Researcher: A loop glutamate stands out on the Drosophila protein GH25086, held by two positive side chains of our starting nanobody.

The target sequence is: MRTTRNYCNDKKLKNLVTFPEITIGQGKLKYIIAKVFVHDESEQSKIVIRGVPRVKYHFDVYDQLQKEASAQDLCTECLGGGQMVHDNDKKYIKIYGRLQRLGKADHLETREILRANSQYAAYNIDAESIGMDI

The starting nanobody is: QVQLVESGGGLVQPGGSLRLSCAASGIDINNGFVGWYRQAPGKQRELVARSYRYPSIKYADSVKGRFTISRDNDKSTVYLQMNSLKPEDTAVYYCNIIGRVLSTGSVEESWGQGTQVTVSS

Structure prediction before any mutation:
């Protein structure tokens, strides 16, 4: 018998918790950092990282994320992107470069998100700091 | 199997402070939403604060600047620091976690039993 009521009935929050924070391939990647959130509650959000090898445009990476999120009734906002090298054999990640019109992601933020994940906690992660444009 | 145990409630004078704690077992708080709700007599339960990892934090307007939610992932514990308490903060405070249940791997919403906070002269 169930007598305990679940006061949060927002399945979308459960979907957000379930949504993968980090999905990055191997080798040389185009990467994005993005906010994923519940449409009507943008303060309830998660920052995610996606990195895909051998794609022509960073838009292709964001498009894949948007489809993944839409399938779970979640919204996205691209925060930036750049380049990433992911070498699992050397336990090494490099984060660098700039996205075109919107400038660079804050690669230090990306690094801290990676470091907090147990899969990458022992990695050597080099991140370019994002300076101000001249 | 999931158990949330609140503590730190009590009687306090207006302007005082309390720190609520919620010890969680059987559920992952690191990658989960953690929060506090409250229910005063005759009122509906309302959100006080909800936090996810960086950068997601939401406070009720009535507590902004006075209350701070935090967590200690190593101790699997959620906190609510309550400063500048007012009589209208009198309520039962409930811990709420939306997280992965360790025994099943599914994401579920869990609630504590509540702790009473009373602010009066």
């Amino acid at each position: 018998m169930r007598t305990t009521r679940n006061y949060c009935n927002d399945k979308k929050l459960k979907n957000l918790v379930t949504f993968p924070e980090i999905t990055i391939g191997q080798g040389k990647l185009k990467y994005i950092i993005a906010k994923v959130f519940v449409h009507d509650e943008s303060e309830q959000s998660k920052i995610v990282i996606r990195g895909v090898p051998r794609v022509k445009y960073h838009f292709d990476v964001y498009d894949q994320l948007q489809k993944e999120a839409s399938a779970q009734d979640l919204c996205t906002e691209c925060l930036g992107g750049g380049q990433m090298v992911h070498d699992n054999d050397k336990k090494y990640i490099k984060i660098y470069g700039r996205l075109q019109r919107l400038g660079k992601a804050d690669h230090l933020e990306t690094r801290e998100i990676l470091r907090a994940n147990s899969q990458y906690a022992a990695y050597n992660i080099d991140a370019e700091s994002i300076g101000m444009d001249i | 199997q999931v158990q949330l145990v609140e503590s730190g409630g009590g009687l306090v004078q207006p302007g005082g402070s309390l720190r609520l704690s919620c010890a969680a077992s059987g559920i992952d708080i690191n990658n989960g939403f953690v929060g506090w709700y409250r229910q005063a007599p005759g009122k509906q339960r309302e959100l006080v604060a909800r936090s996810y990892r960086y950068p997601s934090i939401k406070y009720a307007d009535s507590v902004k600047g006075r209350f701070t939610i935090s967590r200690d992932n190593d101790k699997s514990t959620v906190y609510l620091q309550m400063n500048s308490l007012k009589p209208e903060d009198t309520a039962v405070y409930y811990c709420n976690i939306i997280g992965r249940v360790l025994s099943t791997g599914s994401v579920e919403e869990s609630w504590g039993q509540g702790t009473q906070v009373t602010v009066s002269s």

What surrounds that glutamate?

Modeller: It is Glu41, numbering each chain sequentially, and it pairs with the binder's Arg50 and Lys58. The target also offers a helical face bearing Leu13, Lys14, Leu16 and Val17, and a loop and strand spanning Glu43 to Ile47. All structures and binding effects here are computed, and none has been checked by experiment.

Researcher: What does p.Ile57Ala do in the binder's CDR2?

Modeller: Predicted affinity is higher, so this becomes the working design. Ile57 only grazes the target's Glu43, and alanine only grazes Gln44. However, the pose shifts, and the binder's Tyr52 gains packing against Leu16 and Gln44. The smaller side chain may help by letting CDR2 settle differently.

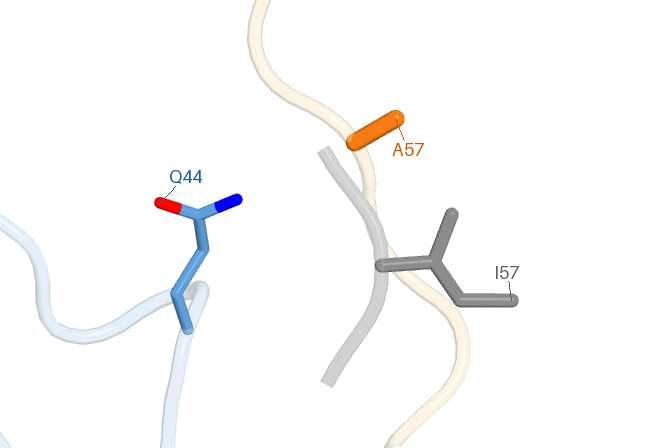
The p.Ile57Ala swap near Gln44, with the old side chain gray, the new one orange and target residues blue. These views use one predicted model apiece and draw its polar contacts as dashes; the text counts only contacts that most of the models share.

Researcher: And p.Arg50Met, also in CDR2?

Modeller: It is predicted to diminish binding sharply. Arg50 rests against the target's Leu13, forms a salt bridge with Glu41 and makes a backbone hydrogen bond with Gln44. Methionine is long but uncharged, so it cannot supply the bridge, and no reliable pose emerges.

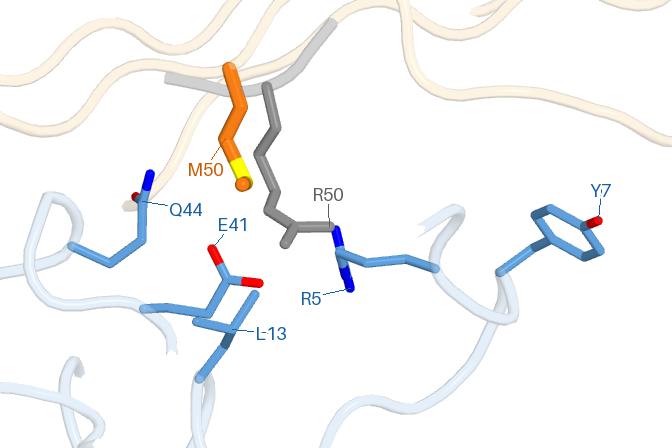
The p.Arg50Met swap with target Leu13, Glu41 and Gln44.

Researcher: What if the charge stays, with p.Arg50Lys?

Modeller: Predicted affinity is again far lower, with no dependable placement. Charge alone seems insufficient: arginine's reach and its flat group of hydrogen bond donors probably matter too.

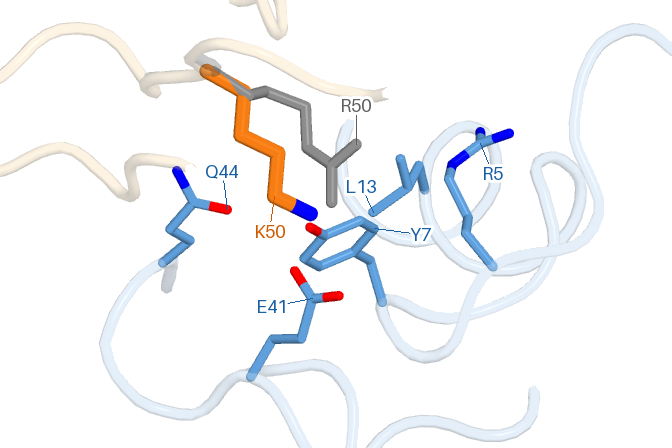
The p.Arg50Lys variant laid onto the earlier pose, with target Leu13, Glu41 and Gln44.

Researcher: How about p.Phe33Ser + p.Ala57Leu, in CDR1 and CDR2?

Modeller: The pair is predicted to diminish binding greatly. Phe33 covers the target's Leu13, Leu16, Val17 and Gln44, a largely greasy patch that small, polar serine would leave bare. Leucine also restores bulk at position 57. The pose is uncertain, and neither swap can be blamed alone.

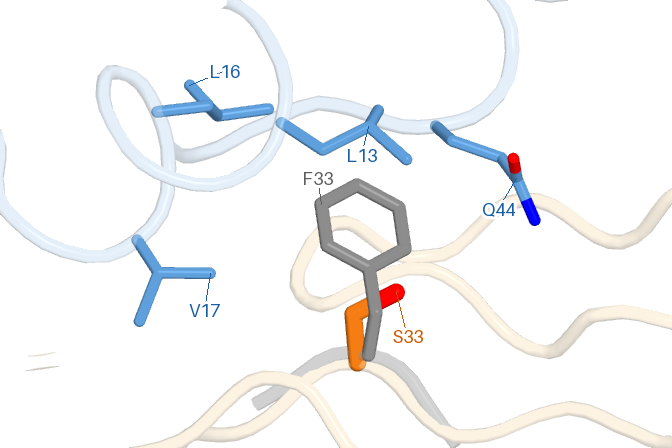
The p.Phe33Ser swap laid onto the earlier pose, with target Leu13, Leu16, Val17 and Gln44.

Researcher: Then p.Phe33Leu by itself?

Modeller: Predicted affinity is lower. Leucine keeps only Leu13 of the ring's partners. In the shifted pose, the binder's Tyr52 gains a hydrogen bond to Lys46 but leaves Gln44, while Ile98 picks up Val17. That apparently does not make up for the lost coverage.

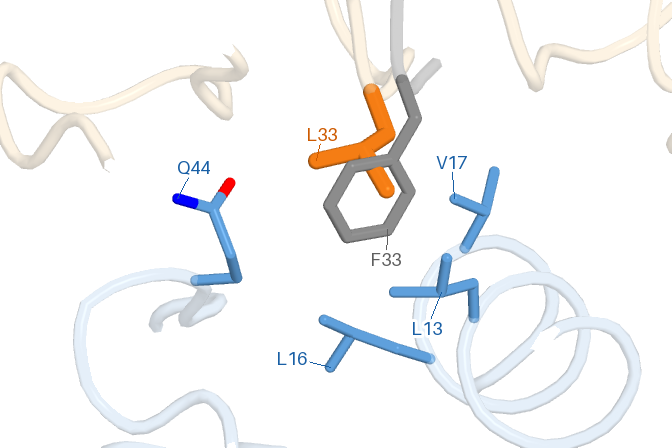
The p.Phe33Leu swap with target Leu13, Leu16, Val17 and Gln44.

Researcher: What about p.Phe33Ile + p.Arg100Pro, the latter in CDR3?

Modeller: Predicted affinity is essentially unchanged, and the working design stays. Isoleucine holds both Leu13 and Val17, and the binder's Arg50 gains packing on Gln44. Position 100 remains peripheral with either residue. Isoleucine may fit this patch better than leucine, or proline may offset a loss.

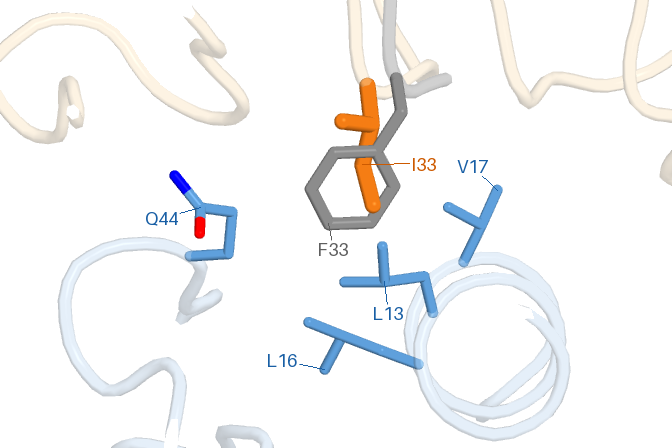
The p.Phe33Ile swap with target Leu13, Leu16, Val17 and Gln44.

Researcher: And p.Arg50Lys + p.Tyr54Met, both in CDR2?

Modeller: Predicted affinity is much lower, without a trustworthy pose. Tyr54 normally lies along the target's Ser45, Lys46 and Ile47. Since the lysine swap alone is already so costly, this step says little about methionine.

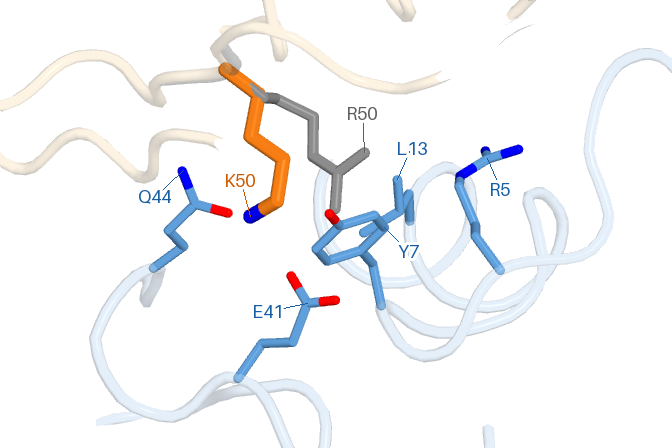
The p.Arg50Lys swap laid onto the earlier pose, with target Leu13, Glu41 and Gln44.

Researcher: What comes of p.Ser51Gly + p.Tyr54Pro in that same loop?

Modeller: They are predicted to diminish binding. Ser51's faint touch on the target's Gln44 and Tyr54's packing both vanish. The pose moves, and although the binder's Arg50 gains packing on Gln44, Tyr52 leaves Leu16, Gln44 and Ser45. Flexible glycine and rigid proline may together reshape the loop.

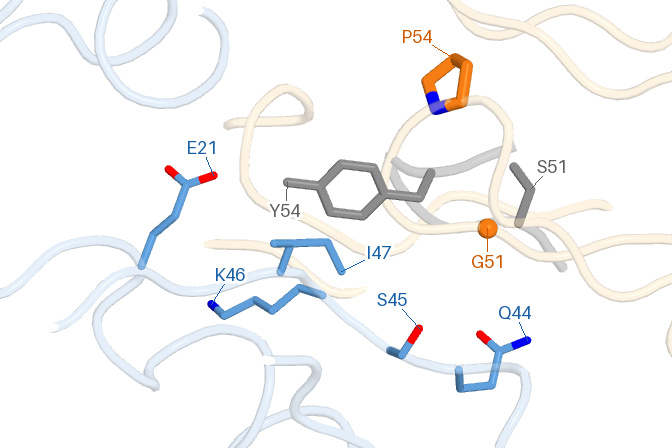
The p.Ser51Gly and p.Tyr54Pro swaps with target Gln44, Ser45, Lys46 and Ile47.

Researcher: How does p.Phe33Trp + p.Arg50Ser fare?

Modeller: Predicted affinity is far lower, and no pose is convincing. Serine cannot reproduce arginine's bridge to the target's Glu41, which could explain the result by itself. Whether tryptophan fits against the helix remains open.

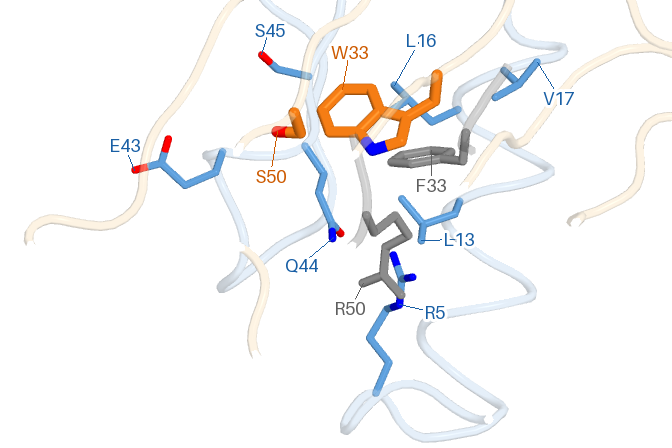
The p.Phe33Trp and p.Arg50Ser swaps with target Leu13, Leu16, Val17 and Gln44.

Researcher: What about p.Tyr52Phe + p.Arg53Lys in CDR2?

Modeller: This pair is predicted to boost binding and is carried forward. Phenylalanine keeps tyrosine's packing on the target's Leu16, Val17 and Gln44 through Lys46, so the hydroxyl looks dispensable. Arg53's salt bridge to Glu21 fades to a light touch with lysine. Elsewhere in the binder, Arg50 adds a hydrogen bond to Gln44, Tyr54 bonds backbone to backbone with Ser45, and Pro55 meets Glu43. A better seated loop may explain the gain, but neither swap is isolated.

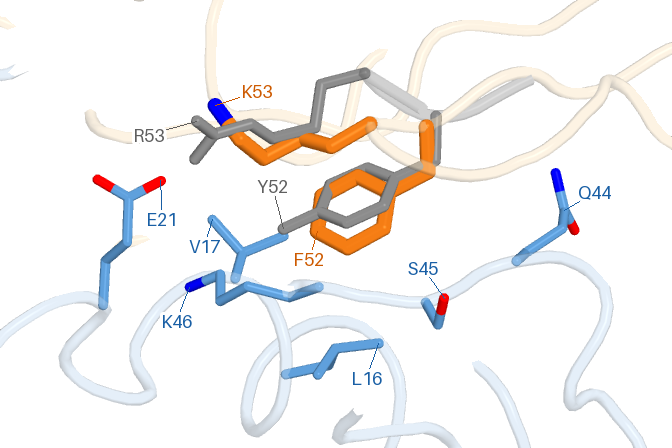
The p.Tyr52Phe and p.Arg53Lys swaps with target Leu16, Glu21, Gln44 and Lys46.

Researcher: And p.Asp28Asn + p.Tyr54Thr?

Modeller: Predicted affinity holds about level, so neither is kept. Position 28, in CDR1, has no lasting contact either way. Threonine trades Tyr54's Ser45 backbone bond and Ile47 packing for a bond to the target's Glu43 backbone and packing on Ser45, while Pro55 loses Glu43. The exchanges seem to balance.

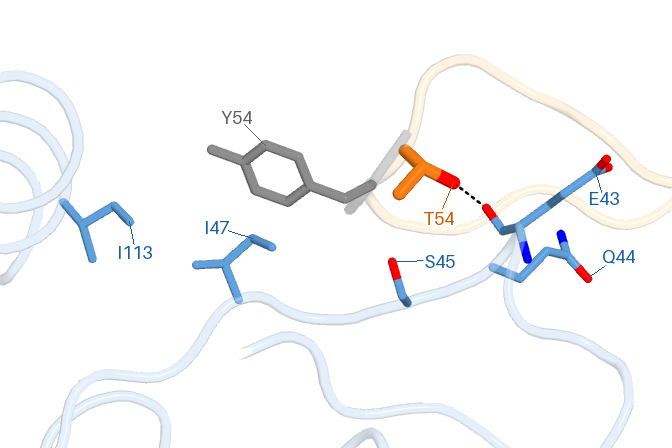
The p.Tyr54Thr swap with target Glu43, Ser45 and Ile47.

Researcher: What happens with p.Pro55Thr + p.Glu109Ser, in CDR2 and CDR3?

Modeller: Predicted affinity is higher, and both join the working design. Glu109 sits near the target's Asp10, negative against negative, whereas serine packs there and forms a hydrogen bond. Thr55 lies against Gln44 and Ser45, where proline met Glu43. The binder's Phe52 loses Val17, and Tyr54 its Ser45 backbone bond. Relieving repulsion is a plausible cause, though threonine may contribute.

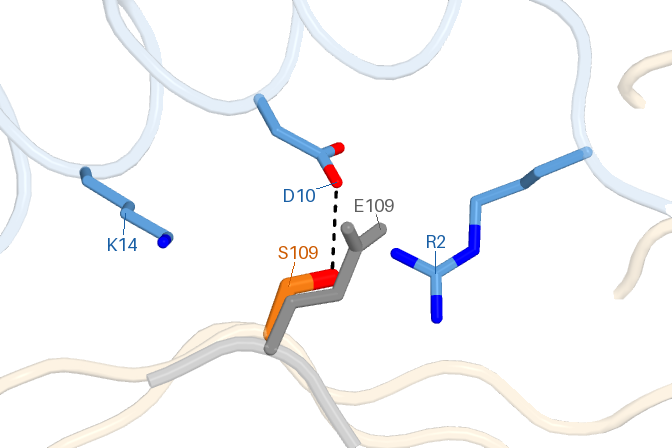
The p.Glu109Ser swap with target Arg2, Asp10 and Lys14.

Researcher: How does p.Phe33Leu behave in this background?

Modeller: It is again predicted to diminish binding. Leucine retains only the target's Leu13, and the binder's Phe52 and Thr55 lose their packing on Gln44, as Arg50 loses a hydrogen bond to it. New contacts, including Ile98 with Val17, evidently fall short. The ring may help its neighbors gather around Gln44.

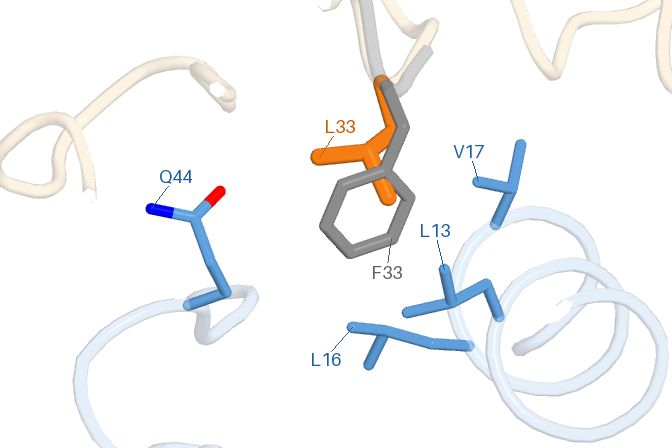
The p.Phe33Leu swap with target Leu13, Leu16, Val17 and Gln44.

Researcher: And p.Phe33Ala + p.Arg100His?

Modeller: Predicted affinity is far lower, with no settled pose. Arg100 merely brushes the target's Val17 and Thr18, so shrinking Phe33 to a methyl group is the likelier cause, though the swaps are not separated.

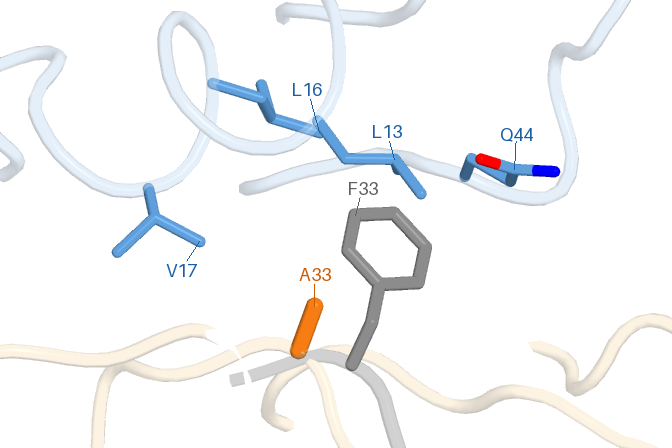
The p.Phe33Ala swap with target Leu13, Leu16, Val17 and Gln44.

Researcher: What about p.Ser51Ile + p.Ser109Gly?

Modeller: Together they are predicted to diminish binding. Position 51 just skims the target's Gln44 with either residue. Glycine loses Ser109's hydrogen bond and packing with Asp10 and only grazes Lys14. That suggests serine offers more than the absence of charge, although isoleucine could share the blame.

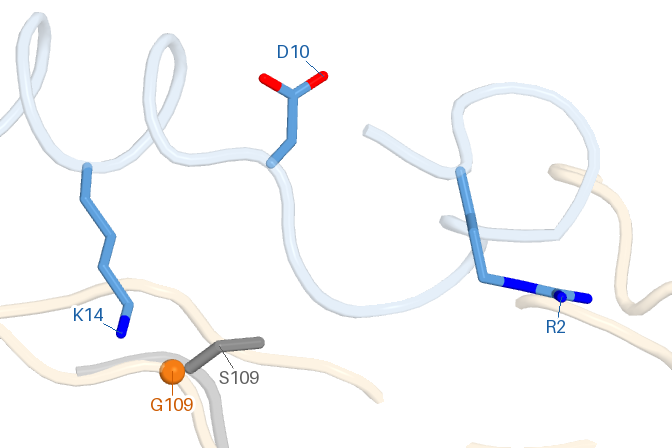
The p.Ser109Gly swap with target Arg2, Asp10 and Lys14.

Researcher: Which design comes out best?

Modeller: The one carrying p.Tyr52Phe + p.Arg53Lys + p.Pro55Thr + p.Ile57Ala + p.Glu109Ser. Its predicted affinity is far higher than the start's, and its modelled interface, in which Lys53 does form a salt bridge with the target's Glu21, is moderately confident.

Its sequence is: QVQLVESGGGLVQPGGSLRLSCAASGIDINNGFVGWYRQAPGKQRELVARSFKYTSAKYADSVKGRFTISRDNDKSTVYLQMNSLKPEDTAVYYCNIIGRVLSTGSVESSWGQGTQVTVSS

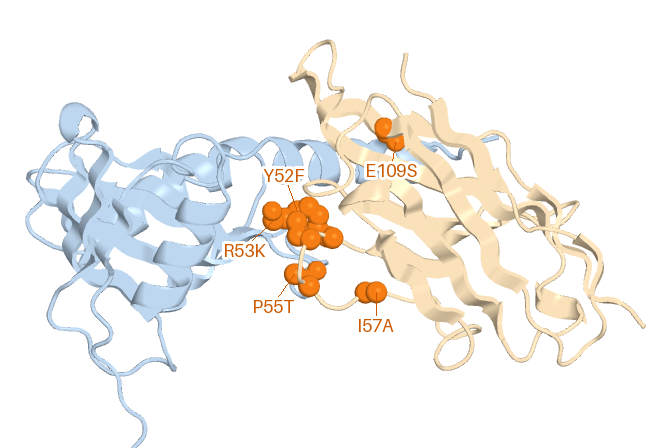
The whole final complex, target pale blue and binder pale orange, with side chains that differ from the start as orange spheres.

Researcher: So what does this target want from a binder?

Modeller: The predictions favor arginine at binder position 50, engaging Leu13, Glu41 and Gln44, and a broad hydrophobic side chain at 33 over the helix. Phenylalanine serves there, and isoleucine is tolerated alongside Pro100. They also favor an aromatic ring at 52, threonine at 55 against the Gln44 loop, a small residue at 57 and a neutral hydrogen bond donor at 109 facing Asp10, though the choices at 52, 55 and 109 come from paired swaps.

The binder's Lys53, Lys58 and Glu108 complement the target's Glu21, Glu41 and Lys14, while Ile98 and Val107 pack along the helix. The predictions argue against replacing Arg50, even with lysine, putting leucine or a small residue at 33, combining Gly51 with Pro54, or placing a negative charge beside the target's Asp10.